The target is bacterial thioredoxin: MAAQITDATFEASVLKSAIPVLIDFWAPWCGPCRAMGPVIDELAAEYEGKVLIVKMNVDDNPATPSKYGIRAIPTLILFKNGEVVEQVTGAVSKSSIKDMIAQKALG

The starting antibody Fv, numbered sequentially along each chain: VH: QVQLQQPGAELVKPGASVKLSCKASGYTSTEYEMHWVKQRPGRGLEWIGRIIPETGKAKYNEKFKSKATLTVDKPSSTAYMQLSSLTSEDSAVYYCARAEFDDDGGMRYWGQGTTLTVSS VL: QAVVTQESALTTSPGETVTLTCRSSTGDGADVNYANWVQEKPDHLFTGLIGGATNRLPGVPARFSGSLIGDKAALTITGAQTEDEAIYFCALRLIGPVVFGGGTKLTVL

A model of the two together, with the target as the first chain:
Amino acid sequence: MAAQITDATFEASVLKSAIPVLIDFWAPWCGPCRAMGPVIDELAAEYEGKVLIVKMNVDDNPATPSKYGIRAIPTLILFKNGEVVEQVTGAVSKSSIKDMIAQKALG
Amino acid sequence: QVQLQQPGAELVKPGASVKLSCKASGYTSTEYEMHWVKQRPGRGLEWIGRIIPETGKAKYNEKFKSKATLTVDKPSSTAYMQLSSLTSEDSAVYYCARAEFDDDGGMRYWGQGTTLTVSS
Amino acid sequence: QAVVTQESALTTSPGETVTLTCRSSTGDGADVNYANWVQEKPDHLFTGLIGGATNRLPGVPARFSGSLIGDKAALTITGAQTEDEAIYFCALRLIGPVVFGGGTKLTVL
Repeated sequence: MAAQITDATFEASVLKSAIPVLIDFWAPWCGPCRAMGPVIDELAAEYEGKVLIVKMNVDDNPATPSKYGIRAIPTLILFKNGEVVEQVTGAVSKSSIKDMIAQKALG
Repeated sequence: QVQLQQPGAELVKPGASVKLSCKASGYTSTEYEMHWVKQRPGRGLEWIGRIIPETGKAKYNEKFKSKATLTVDKPSSTAYMQLSSLTSEDSAVYYCARAEFDDDGGMRYWGQGTTLTVSS
Repeated sequence: QAVVTQESALTTSPGETVTLTCRSSTGDGADVNYANWVQEKPDHLFTGLIGGATNRLPGVPARFSGSLIGDKAALTITGAQTEDEAIYFCALRLIGPVVFGGGTKLTVL
């Protein structure tokens, strides 16, 4: 299962990560977010050691979404070397996420 | 079908606290939010906050963080909102509204409201 | 914080189609992606109609539908009935708060 991160752990887990990080911003009242959750969990296992794939609940962690201008969920942000390299708003397929990772994180 | 039962009225003095109740009947799911909403004449609706009964986690409108405290008693299916340090600005109708997660946050069920009067 | 704007009043007739809109002051269409719609009838009788901008809630008549049109959420009543005369509130679920619009008074003559 993909780990949950918080506003407090964001810098250490994401900005200072030695590998790329994909963050799924979600909330329990968001149906598309809940549907995408299992896809994110599968990807976290598939990319173990290559891309850190994590989730952040925006209801409990308002600071990070505000910092990155997130106004809609689900939103995926891909970080590499502490910088945003891709941001996708809305539910997307597993294959689209894999293509994004290949092109923007591992390519 | 869920019904939310609220007392019709509360009369309290300035400076006091009051604990408003919202009792759910006809349903036992814990995958929902209970919201609290303030209505004053000519002022529309103001969101106070919500609590998730399963986790006990509450989230508040910043305007109400020092005024309202949300709790739930799961065995009785009753949500509570305590309002502290009451002033005349707190006189209003207060609603509980239930939003199921599967309804994408839609506030499907509403109580009929409690009219709170803060008066000397 | 965003202000939610709705038409203050609309008038329709039985059998007509009417559309109510809901917009964020930021102009960002993402703000309305999880709008919900609530009906208030006389004596504080509130009922939820739509969640997640488009999801008609159980038990709500099929004539009510929610949609997204540009940067707005919309509530459409197809074949309005006299019983639909009410105030309709949009509530936006933002990152952070829930924000209500001022409500649209719908008159059905």

All structures and binding effects described here are computed, and none has been measured.

## Trial 1

The first edit is light-chain I95→K, in CDR-L3, where the isoleucine rests against target V58, R71 and I73. Computed binding goes down sharply, and the starting design remains the reference. The variant cannot be placed reliably on the target, probably because lysine brings charge into a largely hydrophobic patch beside an arginine.

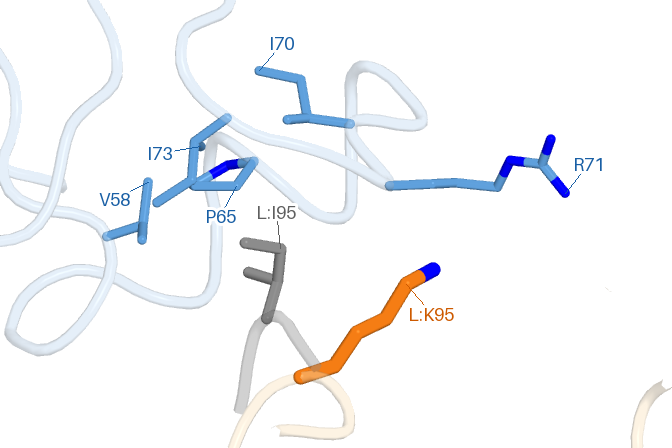
Light-chain I95→K near target V58, R71 and I73, with the old side chain gray, the new one orange and target residues blue. Only one of the repeated predictions is pictured each time, with dashes for its possible hydrogen bonds; the description keeps to bonds found in a majority of the models.

## Trial 2

Heavy-chain F101→Y changes a CDR-H3 ring that lies against target P28. Computed binding goes up, making this the new reference. The tyrosine keeps P28, reaches target W29 and forms a backbone hydrogen bond to target R34. The gain plausibly comes from a ring that sits better along this loop.

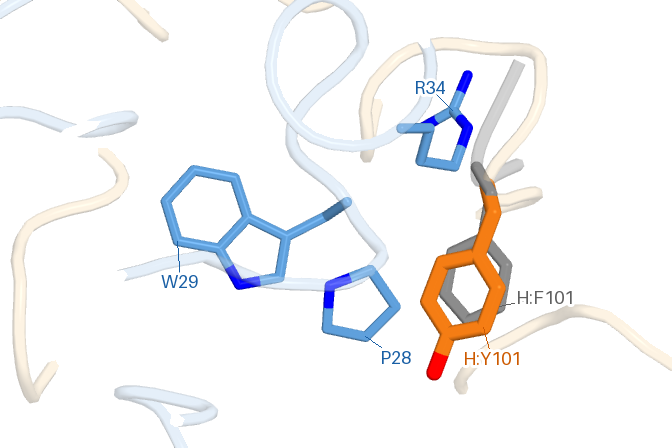
Heavy-chain F101→Y with target P28, W29 and R34.

## Trial 3

In heavy-chain K57→M + light-chain N33→H, the lysine forms a salt bridge with target D60 and the asparagine grazes target A72. Computed binding goes down, so neither edit stays. Methionine still touches D60 but cannot pair with its charge, and histidine finds no lasting partner. The lost bridge is a likely cost, though the edits are not separated.

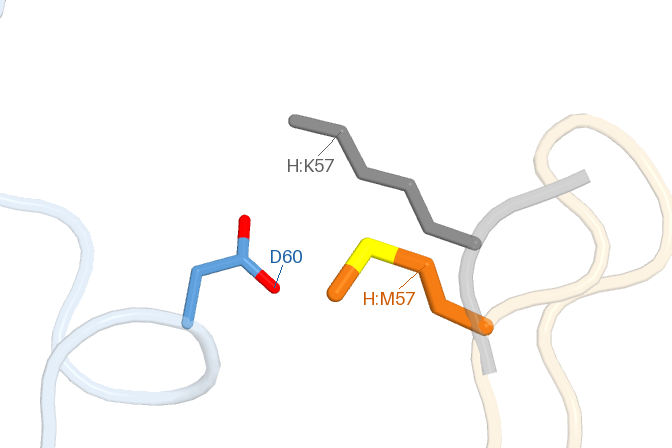
Heavy-chain K57→M beside target D60.

## Trial 4

Next comes heavy-chain E33→K + light-chain R93→H. The glutamate sits near the like charge of target D59, and the arginine leans on target W29. The result is a large drop in computed binding, with no dependable pose. Lysine might seem to suit D59, but it could crowd the binder's own R50 and K59 in the heavy chain, and histidine may fit W29 poorly.

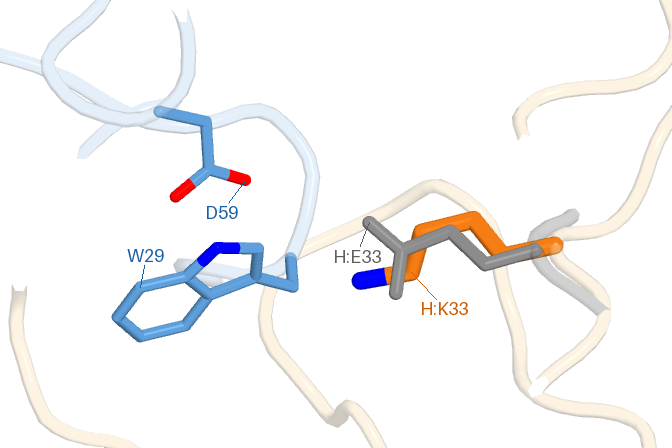
Heavy-chain E33→K, laid onto the earlier pose, with target W29 and D59.

## Trial 5

Light-chain Y34→N + V98→T replaces a tyrosine that contacts target W29, C30 and I73, hydrogen bonding to the I73 backbone, and a valine with no stable target contact. Computed binding goes up, and both edits join the reference. Asparagine preserves the hydrogen bond and the W29 and C30 contacts, while T98 stays clear of the target. Heavy-chain E33 now meets W29, and light-chain A30 moves from target R71 to T89. A smaller residue at 34 may let the surfaces settle, but T98 could also contribute.

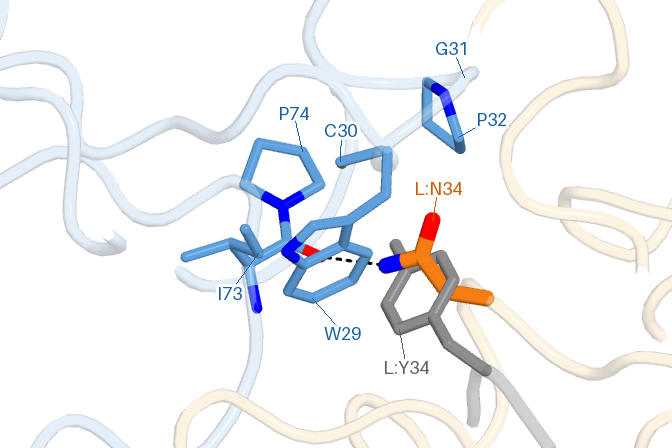
Light-chain Y34→N with target W29, C30 and I73.

## Trial 6

Heavy-chain R50→S + light-chain R93→Y exchanges one arginine that pairs with target D59 and another that lies on target W29. Computed binding goes down steeply, and the pair is discarded. The pose shifts, with serine losing hold of the target and tyrosine only brushing target A72. Heavy-chain D102 also loses its salt bridge to target R34. Either arginine may help fix the binder's orientation.

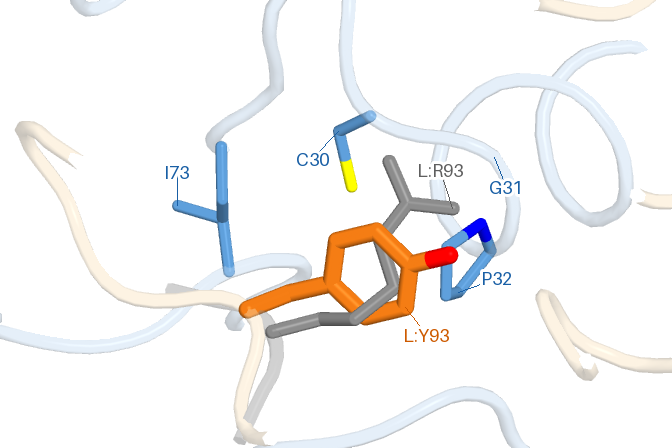
Light-chain R93→Y, with the old binder laid onto the new pose, near target C30, G31, P32 and I73.

## Trial 7

The edits are heavy-chain K59→S + light-chain N34→Q. The lysine bridges to target D59, while the asparagine touches target W29 and C30 and bonds to the I73 backbone. Computed binding goes down a long way, leaving the reference unchanged. Serine hardly reaches D59, and glutamine retains only W29. Losing both a charge pair and the backbone hydrogen bond is the likely explanation.

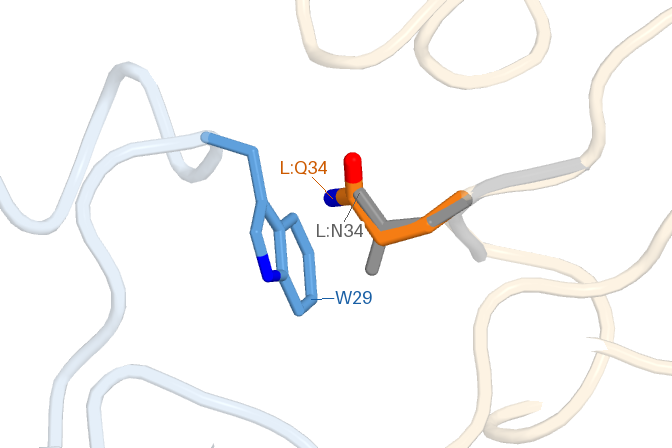
Light-chain N34→Q, with the old binder laid onto the new pose, beside target W29.

## Trial 8

Heavy-chain Y101→T alters the ring covering target P28 and W29. Computed binding goes down, and tyrosine stays. Threonine makes a backbone hydrogen bond to target R34 but gives up both ring contacts. Since that bond does not rescue it, aromatic surface seems to be what matters here.

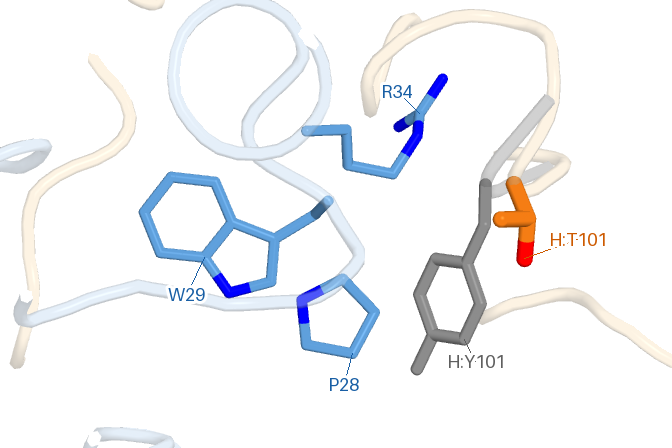
Heavy-chain Y101→T with target P28, W29 and R34.

## Trial 9

Light-chain N33→Y + G52→V enlarges two residues at the rim: the asparagine skims target P32, I73, T89 and G90, and the CDR-L2 glycine skims P32. Computed binding goes down heavily, so the reference stands. Tyrosine now presses on T89 and G90 and valine on P32, but the bridge from heavy-chain D102 to target R34 disappears. The added bulk may push the binder out of position.

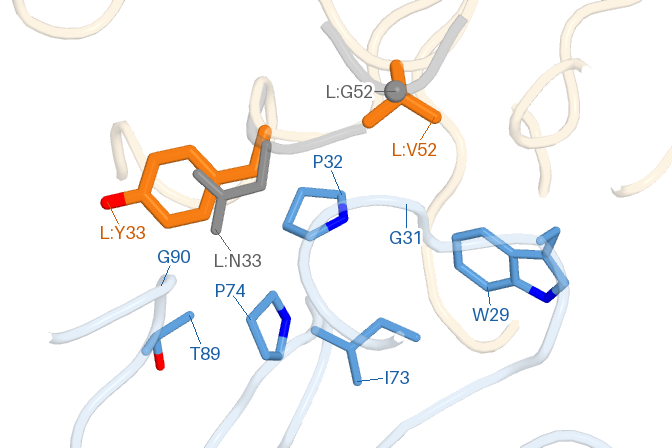
Light-chain N33→Y + G52→V with target P32, T89 and G90.

## Trial 10

In heavy-chain E33→L + light-chain I95→P, the glutamate touches target W29 near D59. The isoleucine nestles among target V58, I70, R71 and I73, its backbone hydrogen bonded to that of R71. Computed binding goes down drastically, and no trustworthy pose emerges. Proline lacks an amide hydrogen and restricts the backbone, which could disrupt that pairing, though the leucine's share is unknown.

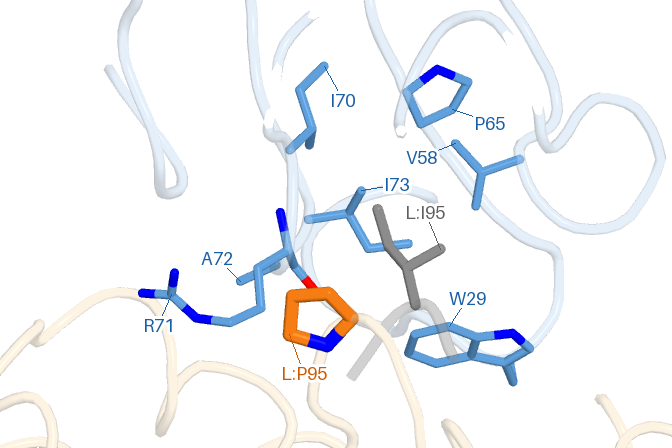
Light-chain I95→P, laid onto the earlier pose, with target V58, I70, R71 and I73.

## Trial 11

Light-chain D28→Y + L94→E changes an aspartate paired with target R71 and a leucine lightly touching target W29, R71 and A72. Computed binding goes down, and neither is kept. Tyrosine lies against R71 while glutamate takes over the salt bridge, but contacts with target W29, R34 and T89 are lost elsewhere. A bridge from this new direction is apparently not an equal substitute.

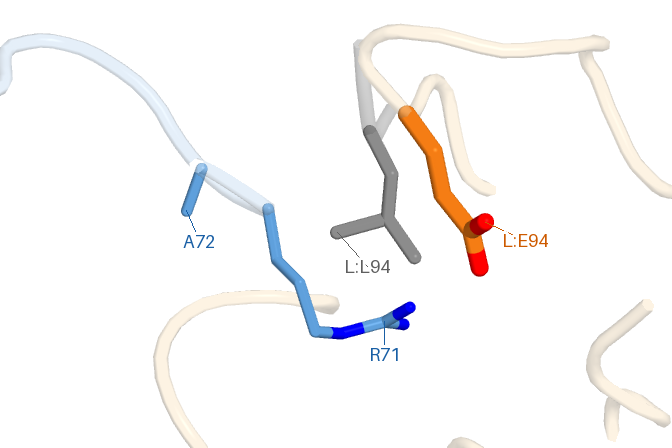
Light-chain L94→E with target R71 and A72.

## Trial 12

With light-chain T26→V + G52→E, the residues replaced are a threonine against target R71 and the glycine just within reach of target P32. A large fall in computed binding rules out the pair. Valine keeps the R71 contact and glutamate meets P32, but light-chain N34 loses target W29 and C30. A side chain at 52 may wedge this edge open.

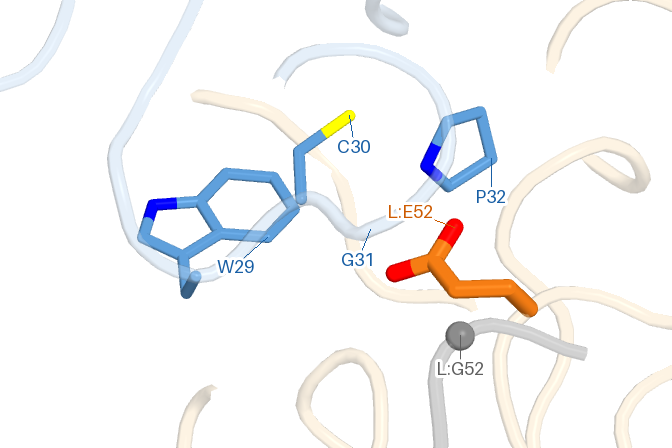
Light-chain G52→E with target W29, C30, G31 and P32.

## Trial 13

Heavy-chain E33→Y + R50→N replaces the glutamate beside target W29 and D59 and the arginine bridging to D59. Computed binding goes down substantially, and the reference holds. Tyrosine contacts both target residues and hydrogen bonds to D59, whereas asparagine makes no persistent contact. Heavy-chain Y101 also slips off W29. As in trial 6, removing the R50 charge is a reasonable suspect.

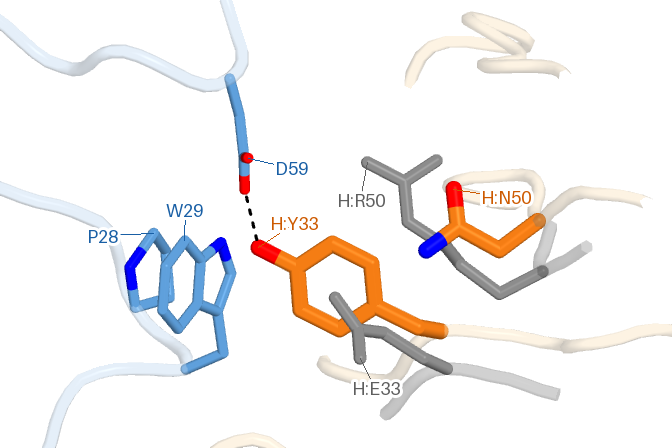
Heavy-chain E33→Y + R50→N with target P28, W29 and D59.

## Trial 14

Light-chain G52→P is a single edit at the glycine bordering target P32. Computed binding goes down, so glycine remains. Proline only grazes target G31 and P32, and the contacts offer no explanation. Together with the valine and glutamate variants, this suggests the loop needs glycine's small size or backbone freedom.

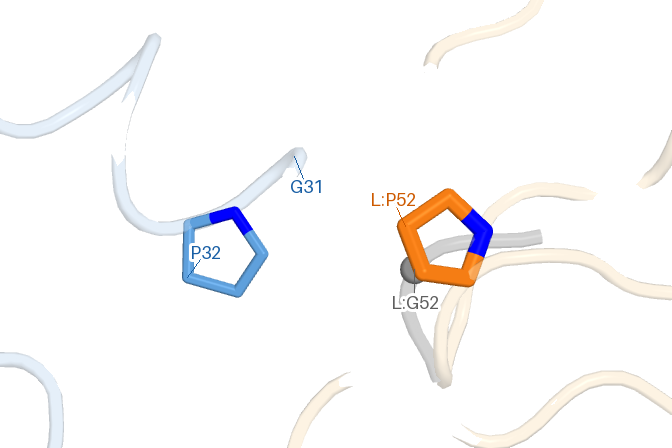
Light-chain G52→P beside target G31 and P32.

## Trial 15

Light-chain I95→R returns to the isoleucine lodged among target V58, I70, R71 and I73. Computed binding goes down sharply, and the edit is dropped. Arginine keeps the backbone bond to R71, reaches target P65 and bonds to the I70 backbone, yet loses I73. As with lysine, a long charged chain seems a poor match for this hydrophobic patch.

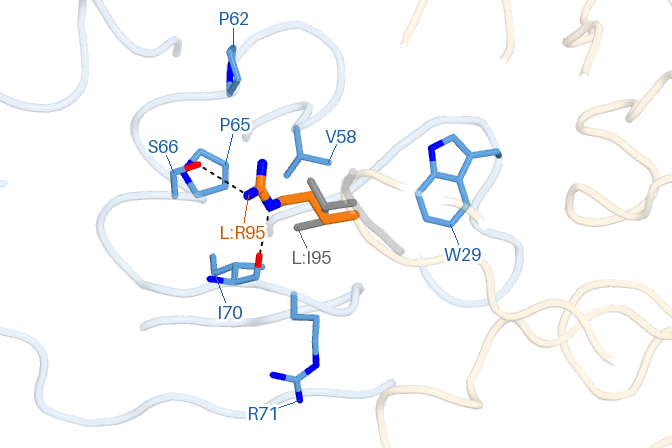
Light-chain I95→R with target V58, P65, I70 and R71.

## Trial 16

Heavy-chain D104→S + M107→F changes two CDR-H3 residues, an aspartate against target G31 and a methionine with no regular target contact. Computed binding goes up, and this becomes the reference. Serine only brushes target W29 and G31, phenylalanine stays off the target, and light-chain I95 gains target A72. The contacts explain little, though either edit might help shape the loop.

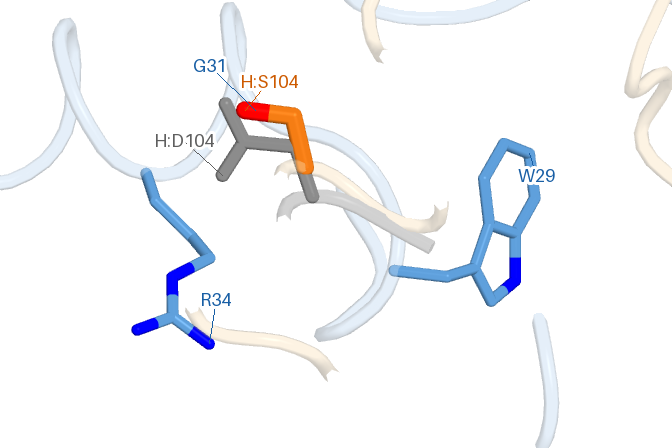
Heavy-chain D104→S with target W29, G31 and R34.

## Trial 17

Heavy-chain S104→D + light-chain N34→H restores the aspartate where serine skims target W29 and G31, and replaces the asparagine engaging target W29, C30 and I73. Computed binding goes down, and both edits are set aside. Histidine keeps the asparagine's contacts. D104 takes the target R34 bridge from heavy-chain D102, and heavy-chain G105 loses its backbone bond to W29. A rearranged CDR-H3 may be responsible, or the larger residue at 34.

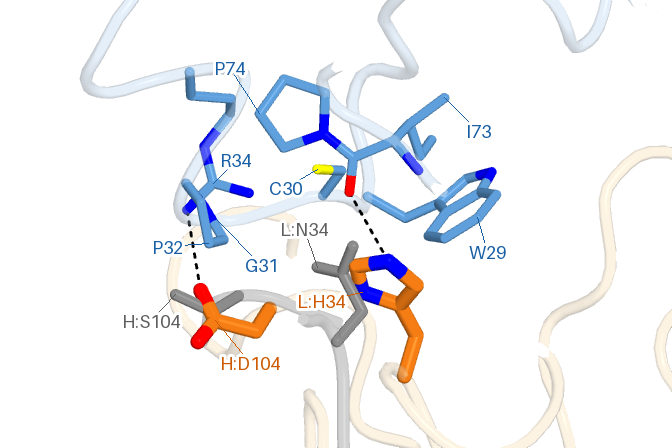
Light-chain N34→H + heavy-chain S104→D with target W29, C30, R34 and I73.

## Trial 18

Light-chain A30→H + R93→W puts rings in place of the alanine touching target T89 and the arginine touching target W29. Computed binding goes down, so the reference is retained. Both rings keep those partners, but the binder loses salt bridges to target R34 and R71 and the backbone bond to W29. The bulk probably displaces neighboring loops.

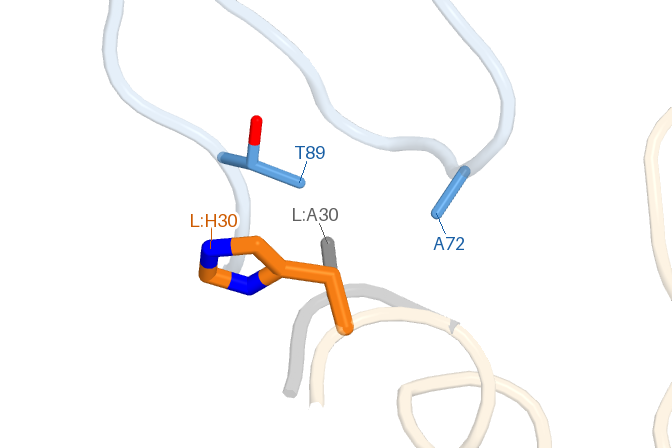
Light-chain A30→H with target A72 and T89.

## What the target wants

The best design is that of trial 16, carrying heavy-chain F101→Y + D104→S + M107→F and light-chain Y34→N + V98→T. Its computed binding is far above that of the starting design, and its modelled interface is confident.

Its sequence is: VH: QVQLQQPGAELVKPGASVKLSCKASGYTSTEYEMHWVKQRPGRGLEWIGRIIPETGKAKYNEKFKSKATLTVDKPSSTAYMQLSSLTSEDSAVYYCARAEYDDSGGFRYWGQGTTLTVSS VL: QAVVTQESALTTSPGETVTLTCRSSTGDGADVNNANWVQEKPDHLFTGLIGGATNRLPGVPARFSGSLIGDKAALTITGAQTEDEAIYFCALRLIGPTVFGGGTKLTVL

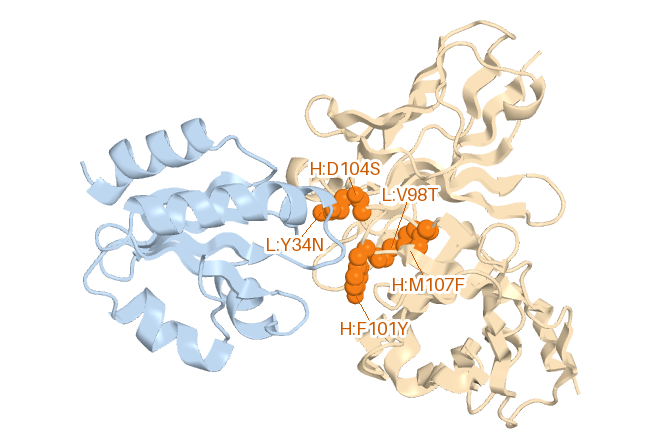
The final complex, with the target pale blue, the binder pale orange and side chains that differ from the start as orange spheres.

The predictions favor close coverage of the target's P28–C30 loop, with tyrosine at heavy-chain 101, arginine at light-chain 93 and a compact hydrogen-bonding asparagine at light-chain 34 that also reaches the target I73 backbone. The patch formed by target V58 and I70–I73 prefers an uncharged, hydrophobic isoleucine at light-chain 95.

Around this core, the predictions favor complementary charges: heavy-chain R50, K59 and K57 facing target D59 and D60, light-chain D28 and D31 facing target R71, and heavy-chain D102 facing target R34. That last bridge vanishes in many poorer variants, perhaps as a sign of a disturbed fit. Most of these assignments rest on paired edits or on contacts alone.

The predictions disfavor positive charge at light-chain 95, loss of the ring at heavy-chain 101, replacement of light-chain G52 and removal of the charges facing target D59 and D60. Heavy-chain E33 is best left alone despite its like-charged neighbor, since every pair that changes it fares much worse. Extra bulk at the rim can add local contacts while computed binding goes down.